# Refining a minibinder against a barstar domain protein

Target, from a Paenibacillus protein containing a barstar (barnase inhibitor) domain: MPVHEFVIENRSDVENSSYLTYTRDSNGDLYREGLIVIEYTSIDDEFIEYINDSLNWISTWNPSTEQNGMGLNHIGVTLIDGSNLITFKGIIQSWADMLKYAPQKIILNRSYCILKSDLLKKLGKLVHLIERAEIETKCILHLGI

Starting minibinder, 63 residues: RHYNLDLAEYLLRLAGRVASPATYNDFAARYQRLEAAGAATPEEEAEIQRLIREMTIELEKYQ

Folding the sequences together gives this model.
Amino acid sequence: MPVHEFVIENRSDVENSSYLTYTRDSNGDLYREGLIVIEYTSIDDEFIEYINDSLNWISTWNPSTEQNGMGLNHIGVTLIDGSNLITFKGIIQSWADMLKYAPQKIILNRSYCILKSDLLKKLGKLVHLIERAEIETKCILHLGI
Amino acid sequence: RHYNLDLAEYLLRLAGRVASPATYNDFAARYQRLEAAGAATPEEEAEIQRLIREMTIELEKYQ
């Protein structure tokens, strides 16, 4: 099942580097410029699509087109920074809070099953990454499927 | 389980909805060769990453 990845990045590296390259190996491990990425989280595409309408409330930036937009690109990359990290964190934390009331197995789109504990762990890690980005005056780079 | 073969299969299904028949057939033929071989050699791994990249670029046109 494809996933979306979220990493902390310097905005200047993303803006100034047409050569900033993320790849995945056959095990799904993430690499930045050939070096393994340690600090990131992956969230299943089915969940990202499930909450997508709320994610469209976030102002974002497309590094490839150099255009502002709303929400996450399903394909390709999206950058979130500045005050938009506050909105992103609030949305993700609200979903995590709501999911505490969900059953242990969450069924999305009538067929896709996610364990609540696995999902909450990933959302908690994402909130942590957003908080670190805020403190360090960095951004969140979202990698689509 | 090979992550990039699974991703390529998923992207190929998405491309079938939007890409021209010629573009889709090129992607599909390349995927089929890599899937049959298991994408096991470094050259095959490099080729599946190129295929994924090209399908990503094509799909970005339609979102």

The site combined the target's R24 to G28 segment, where a strand runs into a loop, with P2, D45, the terminal I145 and the loop carrying H74 and I75. The binder met it mainly through helices 1 and 3. All structures and binding effects described here were model predictions, and experiments might show otherwise. Each candidate was made from the working design, the best so far, and compared with it.

## The R24 segment and the I75 loop

The first candidate, L59F in helix 3, gave a large predicted loss of affinity. Leucine had rested against target I75, whereas the mutant could not be placed reliably on the target. The rigid aromatic ring may have been too bulky there.

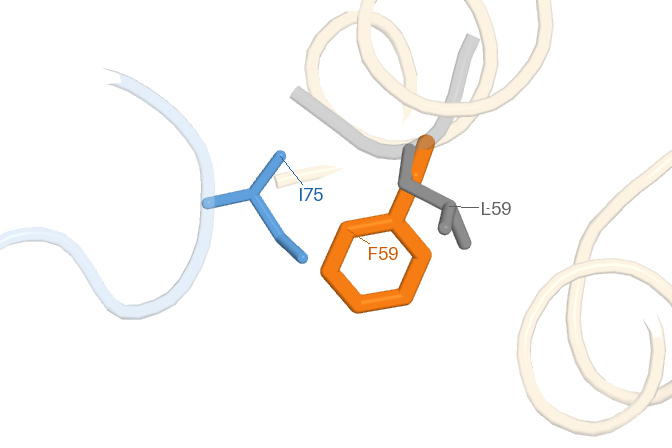
L59F overlaid on the earlier pose near target I75, with the old side chain gray, the new one orange and target residues blue. The close-ups each come from a single predicted structure, whose polar contacts are dashed; only those that persist from model to model count as bonds in the text.

Y3L, in helix 1, was predicted to be strongly deleterious. Tyrosine had lain against target R24, S26 and G28, with a backbone-to-backbone hydrogen bond to S26. Leucine yielded no dependable binding mode, suggesting that hydrophobicity alone could not replace the flat ring.

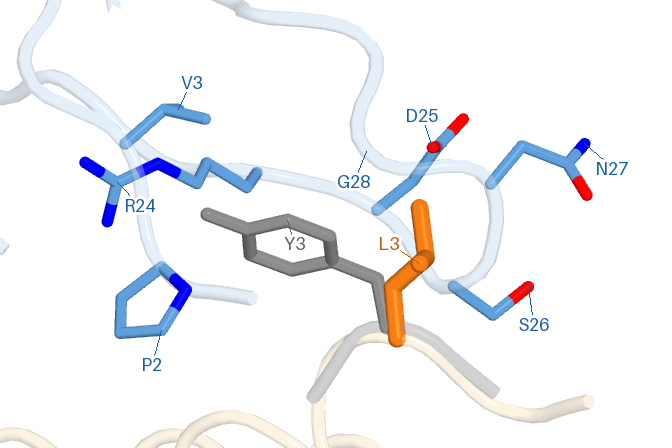
Y3L overlaid on the earlier pose, with target P2, V3 and R24 to G28.

With N4R, also in helix 1, predicted binding was greatly reduced. Asparagine had hydrogen-bonded to the backbone of target R24, and the mutant's placement was uncertain. Arginine can donate hydrogen bonds too, but probably reached too far.

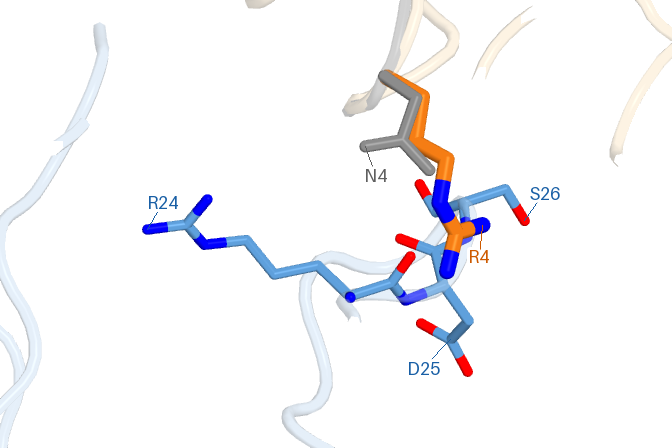
N4R overlaid on the earlier pose, with target R24, D25 and S26.

Y3E together with E60V was expected to reduce affinity sharply. The pair removed the ring beside the target's R24 segment and altered a helix 3 contact with target I75. No convincing complex emerged, and the two effects could not be separated.

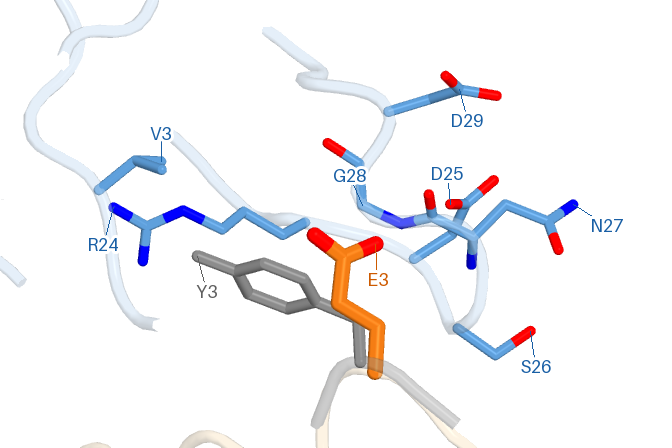
Y3E overlaid on the earlier pose, with target V3 and R24 to D29.

N4S brought a large predicted loss. Serine is small and polar, yet it too left the binding mode unresolved. Taken with N4R, this suggested that the bond to the target's R24 backbone depended on asparagine's particular length and geometry.

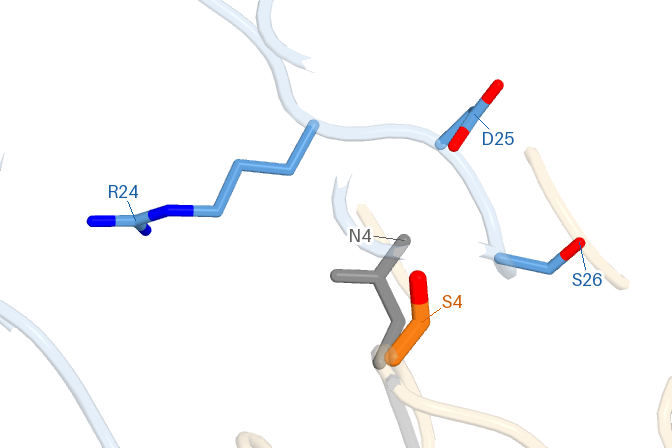
N4S overlaid on the earlier pose, beside target R24 to S26.

## The periphery and the contacts around S26

G16A, in helix 1, was predicted to be beneficial and entered the working design. Neither residue made steady contact with the target, so contacts did not explain the gain. Alanine favors helices more than glycine does and may have steadied the fold.

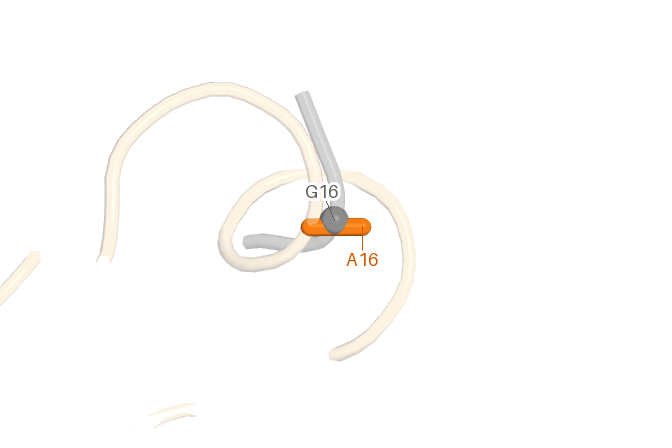
G16A, with no target residue near enough to draw.

R1S left predicted binding essentially unchanged and was not kept. Both residues only grazed target S26 from the binder's N terminus, so arginine's charge apparently contributed little.

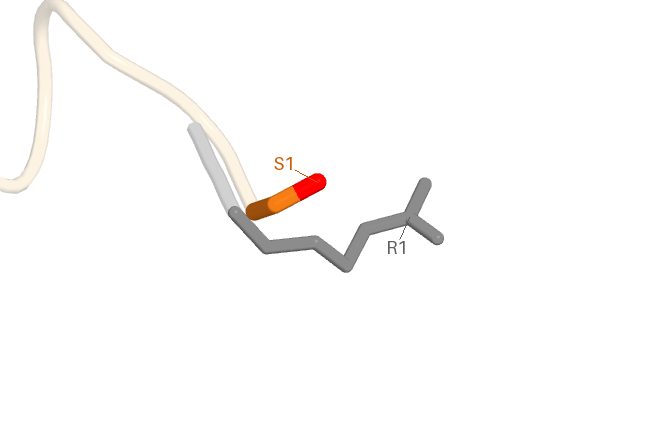
R1S, with no target residue within drawing range.

N4D combined with Q49T was predicted to be highly deleterious. Both original amides, from helices 1 and 3, had hydrogen-bonded to the backbone of target R24, and the double mutant had no reliable placement. Aspartate's charged side chain cannot donate a hydrogen bond, and threonine is shorter than glutamine, so either could have been responsible.

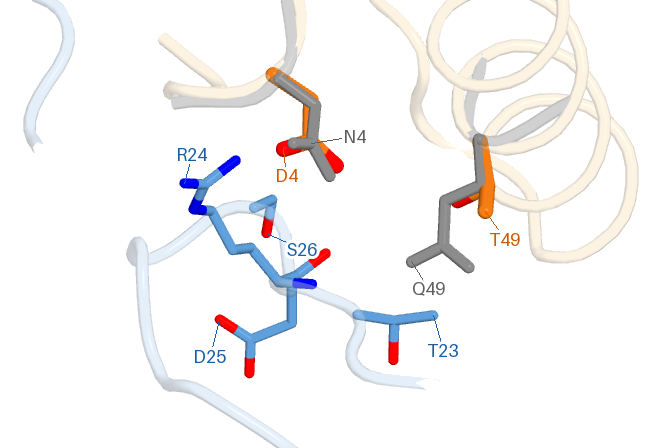
N4D and Q49T overlaid on the earlier pose, with target T23 to S26.

## Helix 3 against I75

T56I was expected to reduce affinity. Isoleucine kept threonine's contact with target I75, and binder Y3 gained a hydrogen bond to target R24, so the contacts offered no clear cause. The position may have preferred threonine's smaller size or its hydroxyl.

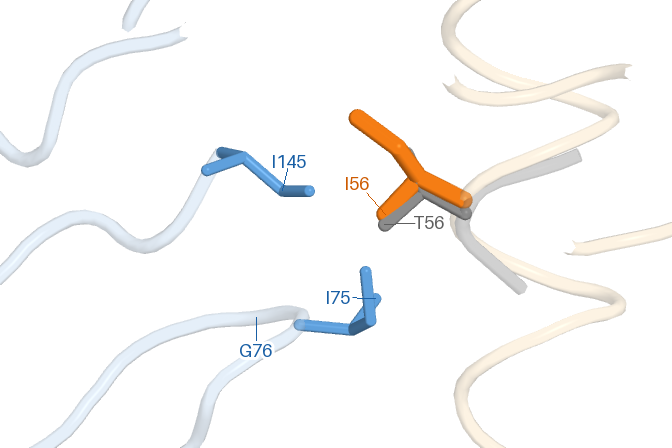
T56I with target I75, G76 and I145.

T56L produced a large predicted loss. Leucine reached target I145 as well as I75, and binder H2 and E45 gained hydrogen bonds to target S26, but binder L7 lost its packing against I145. Leucine may have crowded its neighbor. Neither larger hydrophobic residue helped, and T56 stayed.

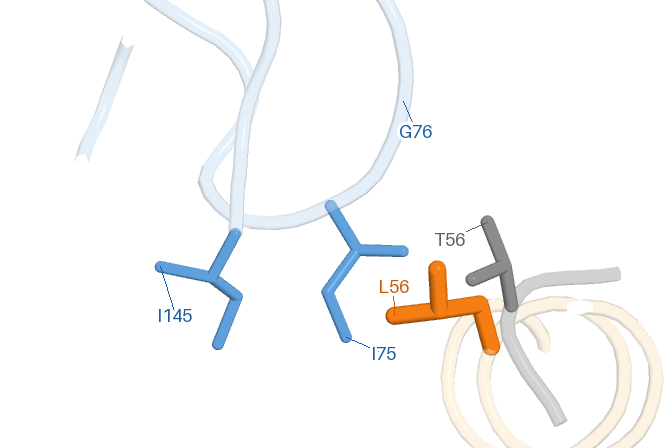
T56L with target I75, G76 and I145.

## Helix 1 and the target's termini

H2N with D26R gave a predicted gain, and both joined G16A in the working design. Binder N2 lay against target S26 as histidine had, while position 26, in helix 2, had no steady target contact before or after. Binder E60 gained a contact with target G76, but neither mutation could be credited alone.

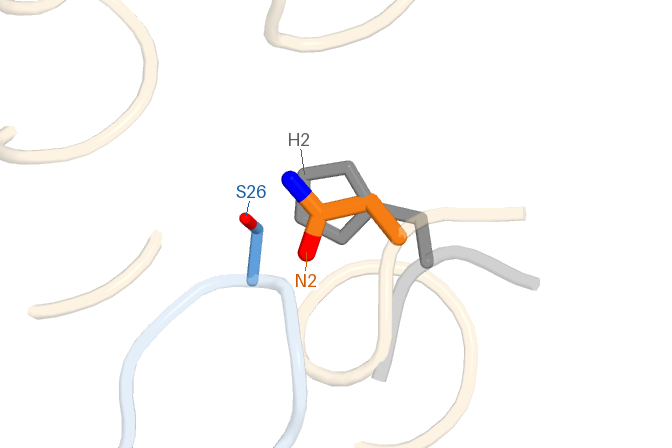
H2N beside target S26.

Predicted binding fell steeply with Y3Q. In place of tyrosine's fit against target R24, S26 and G28, there was no trustworthy binding mode. A polar replacement had now fared like an aliphatic one, strengthening the inference that the ring mattered.

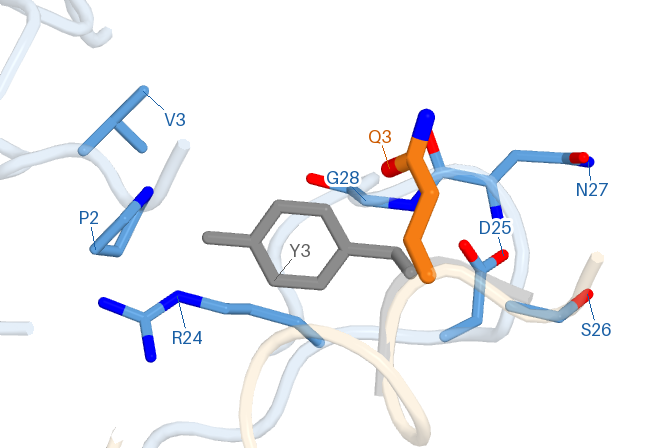
Y3Q overlaid on the earlier pose, with target P2, V3 and R24 to G28.

L7V was predicted to be deleterious. Leucine had packed against target I145, whereas the shorter valine only brushed P2, R24 and I145. Binder Y3 gained contact with target P2 and a hydrogen bond to the V3 backbone, and binder Y10 settled against target D45, but binder E60 lost target G76. The additions apparently did not offset the looser packing in this design.

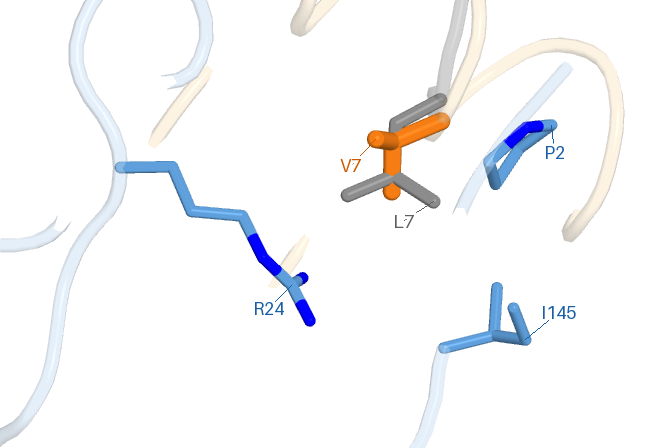
L7V with target P2, R24 and I145.

D6I was expected to enhance affinity and was carried forward. Aspartate had made no steady target contact, and isoleucine only skimmed target M1. Nearby, however, binder Y3 and L7 gained packing against target P2, and Y3 hydrogen-bonded to the target's V3 backbone. Replacing a charge with a hydrophobic group may have helped helix 1 settle against the target's N terminus.

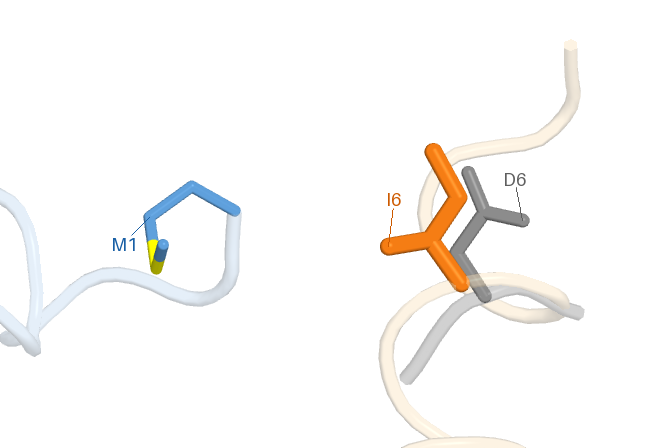
D6I beside target M1.

## The H74 loop and the surrounding helices

L14F, in helix 1, was predicted to be neutral and was not adopted. Its contact shifted from target H74 to I75. Binder Y3, Y10 and L11 gained contacts with target S26, M1 and I75, respectively, while binder L59 lost I75. The ring seemed to redistribute packing without improving it.

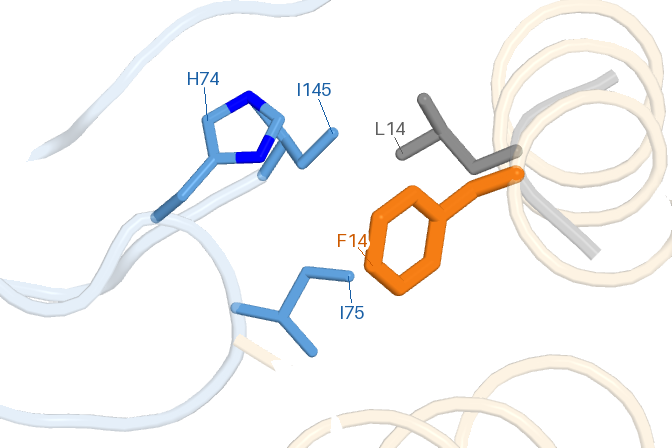
L14F with target H74, I75 and I145.

With A22D, predicted binding was about the same, and alanine was retained. This helix 2 position had no steady contact with the target in either form, which probably explained its tolerance of a charge.

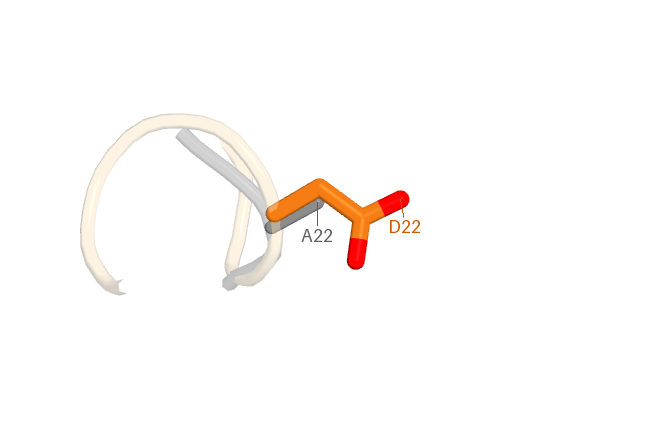
A22D, with no target residue close enough to show.

Pairing L14F with E60A brought no clear predicted gain or loss, and neither was kept. Phenylalanine again exchanged target H74 for I75, which binder L11 gained and L59 lost. Alanine scarcely reached I75, while binder Q63 added contact with target N73. Since L14F alone had also been neutral, E60's packing appeared dispensable in this setting.

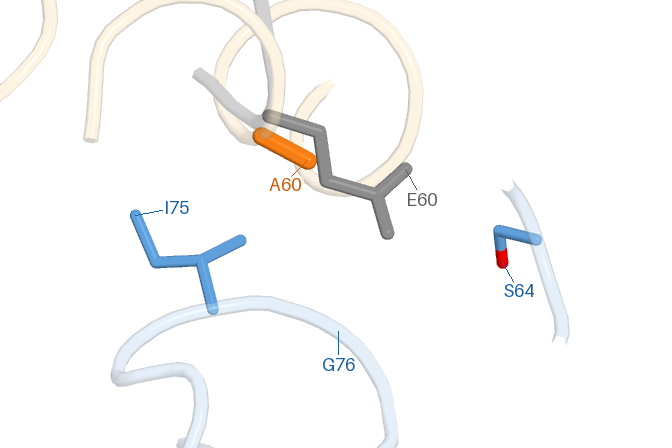
E60A with target S64, I75 and G76.

K61P, in helix 3, was expected to reduce affinity greatly. Neither residue made steady target contact, but the binder adopted a different pose. Proline lacks the backbone hydrogen needed for helical bonding and may have distorted the stretch presenting binder L59, E60 and Q63 to target I75.

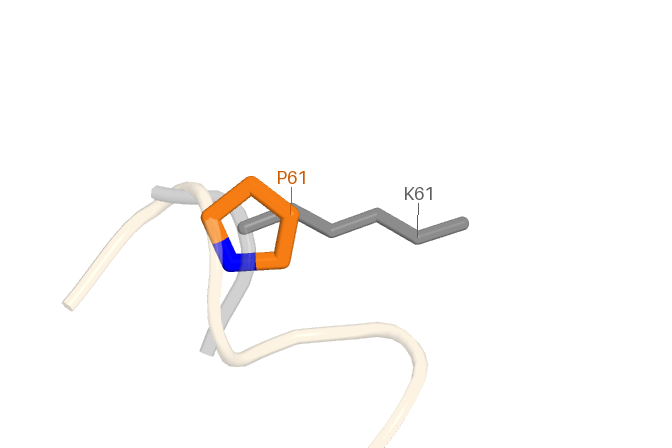
K61P with the old binder overlaid on the new pose and no target residue near enough to draw.

L7V with E60A left predicted binding roughly unchanged, and the working design stood. Valine only lightly touched target P2 and I145, as alanine did I75, but binder I6 now packed against target P2 and binder L14 against I75. L7V had earlier been a predicted loss, so context evidently mattered. I6 may have compensated, although a role for E60A could not be excluded.

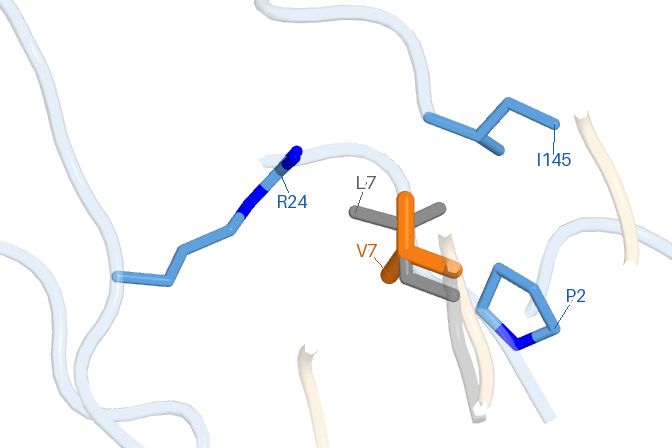
L7V beside target P2, R24 and I145.

## What the target asked of a binder

The best design carried H2N, D6I, G16A and D26R, with a confidently modelled interface and a large predicted gain over the start.

Its sequence: RNYNLILAEYLLRLAARVASPATYNRFAARYQRLEAAGAATPEEEAEIQRLIREMTIELEKYQ

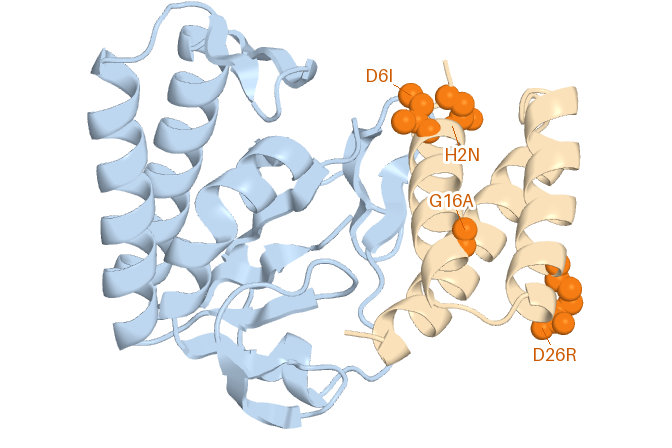
The final complex, with the target pale blue, the binder pale orange and the side chains changed from the start as orange spheres.

The predictions favored tyrosine at binder position 3, lying against target P2, R24 and G28, and asparagine at position 4, bonded to the R24 backbone. Binder Q49 bonded to the same backbone but was never changed alone. Against target I75, they favored a compact threonine at 56 and leucine over phenylalanine at 59. Leucine at 7 was the safer choice beside target P2 and I145. Binder Y10 and L11 also covered I145, Y10 bonded to target D45, and binder Q63 bonded to the backbone of target H74 and I75, though none of these three was varied.

The predicted gains came from outside this core: alanine at 16, a hydrophobic residue at 6, and N2 with R26 as a pair. Positions 1, 14, 22 and 60 tolerated some change. The predictions argued against replacing Y3 or N4, adding bulk at 56 or 59, or placing proline near the end of helix 3.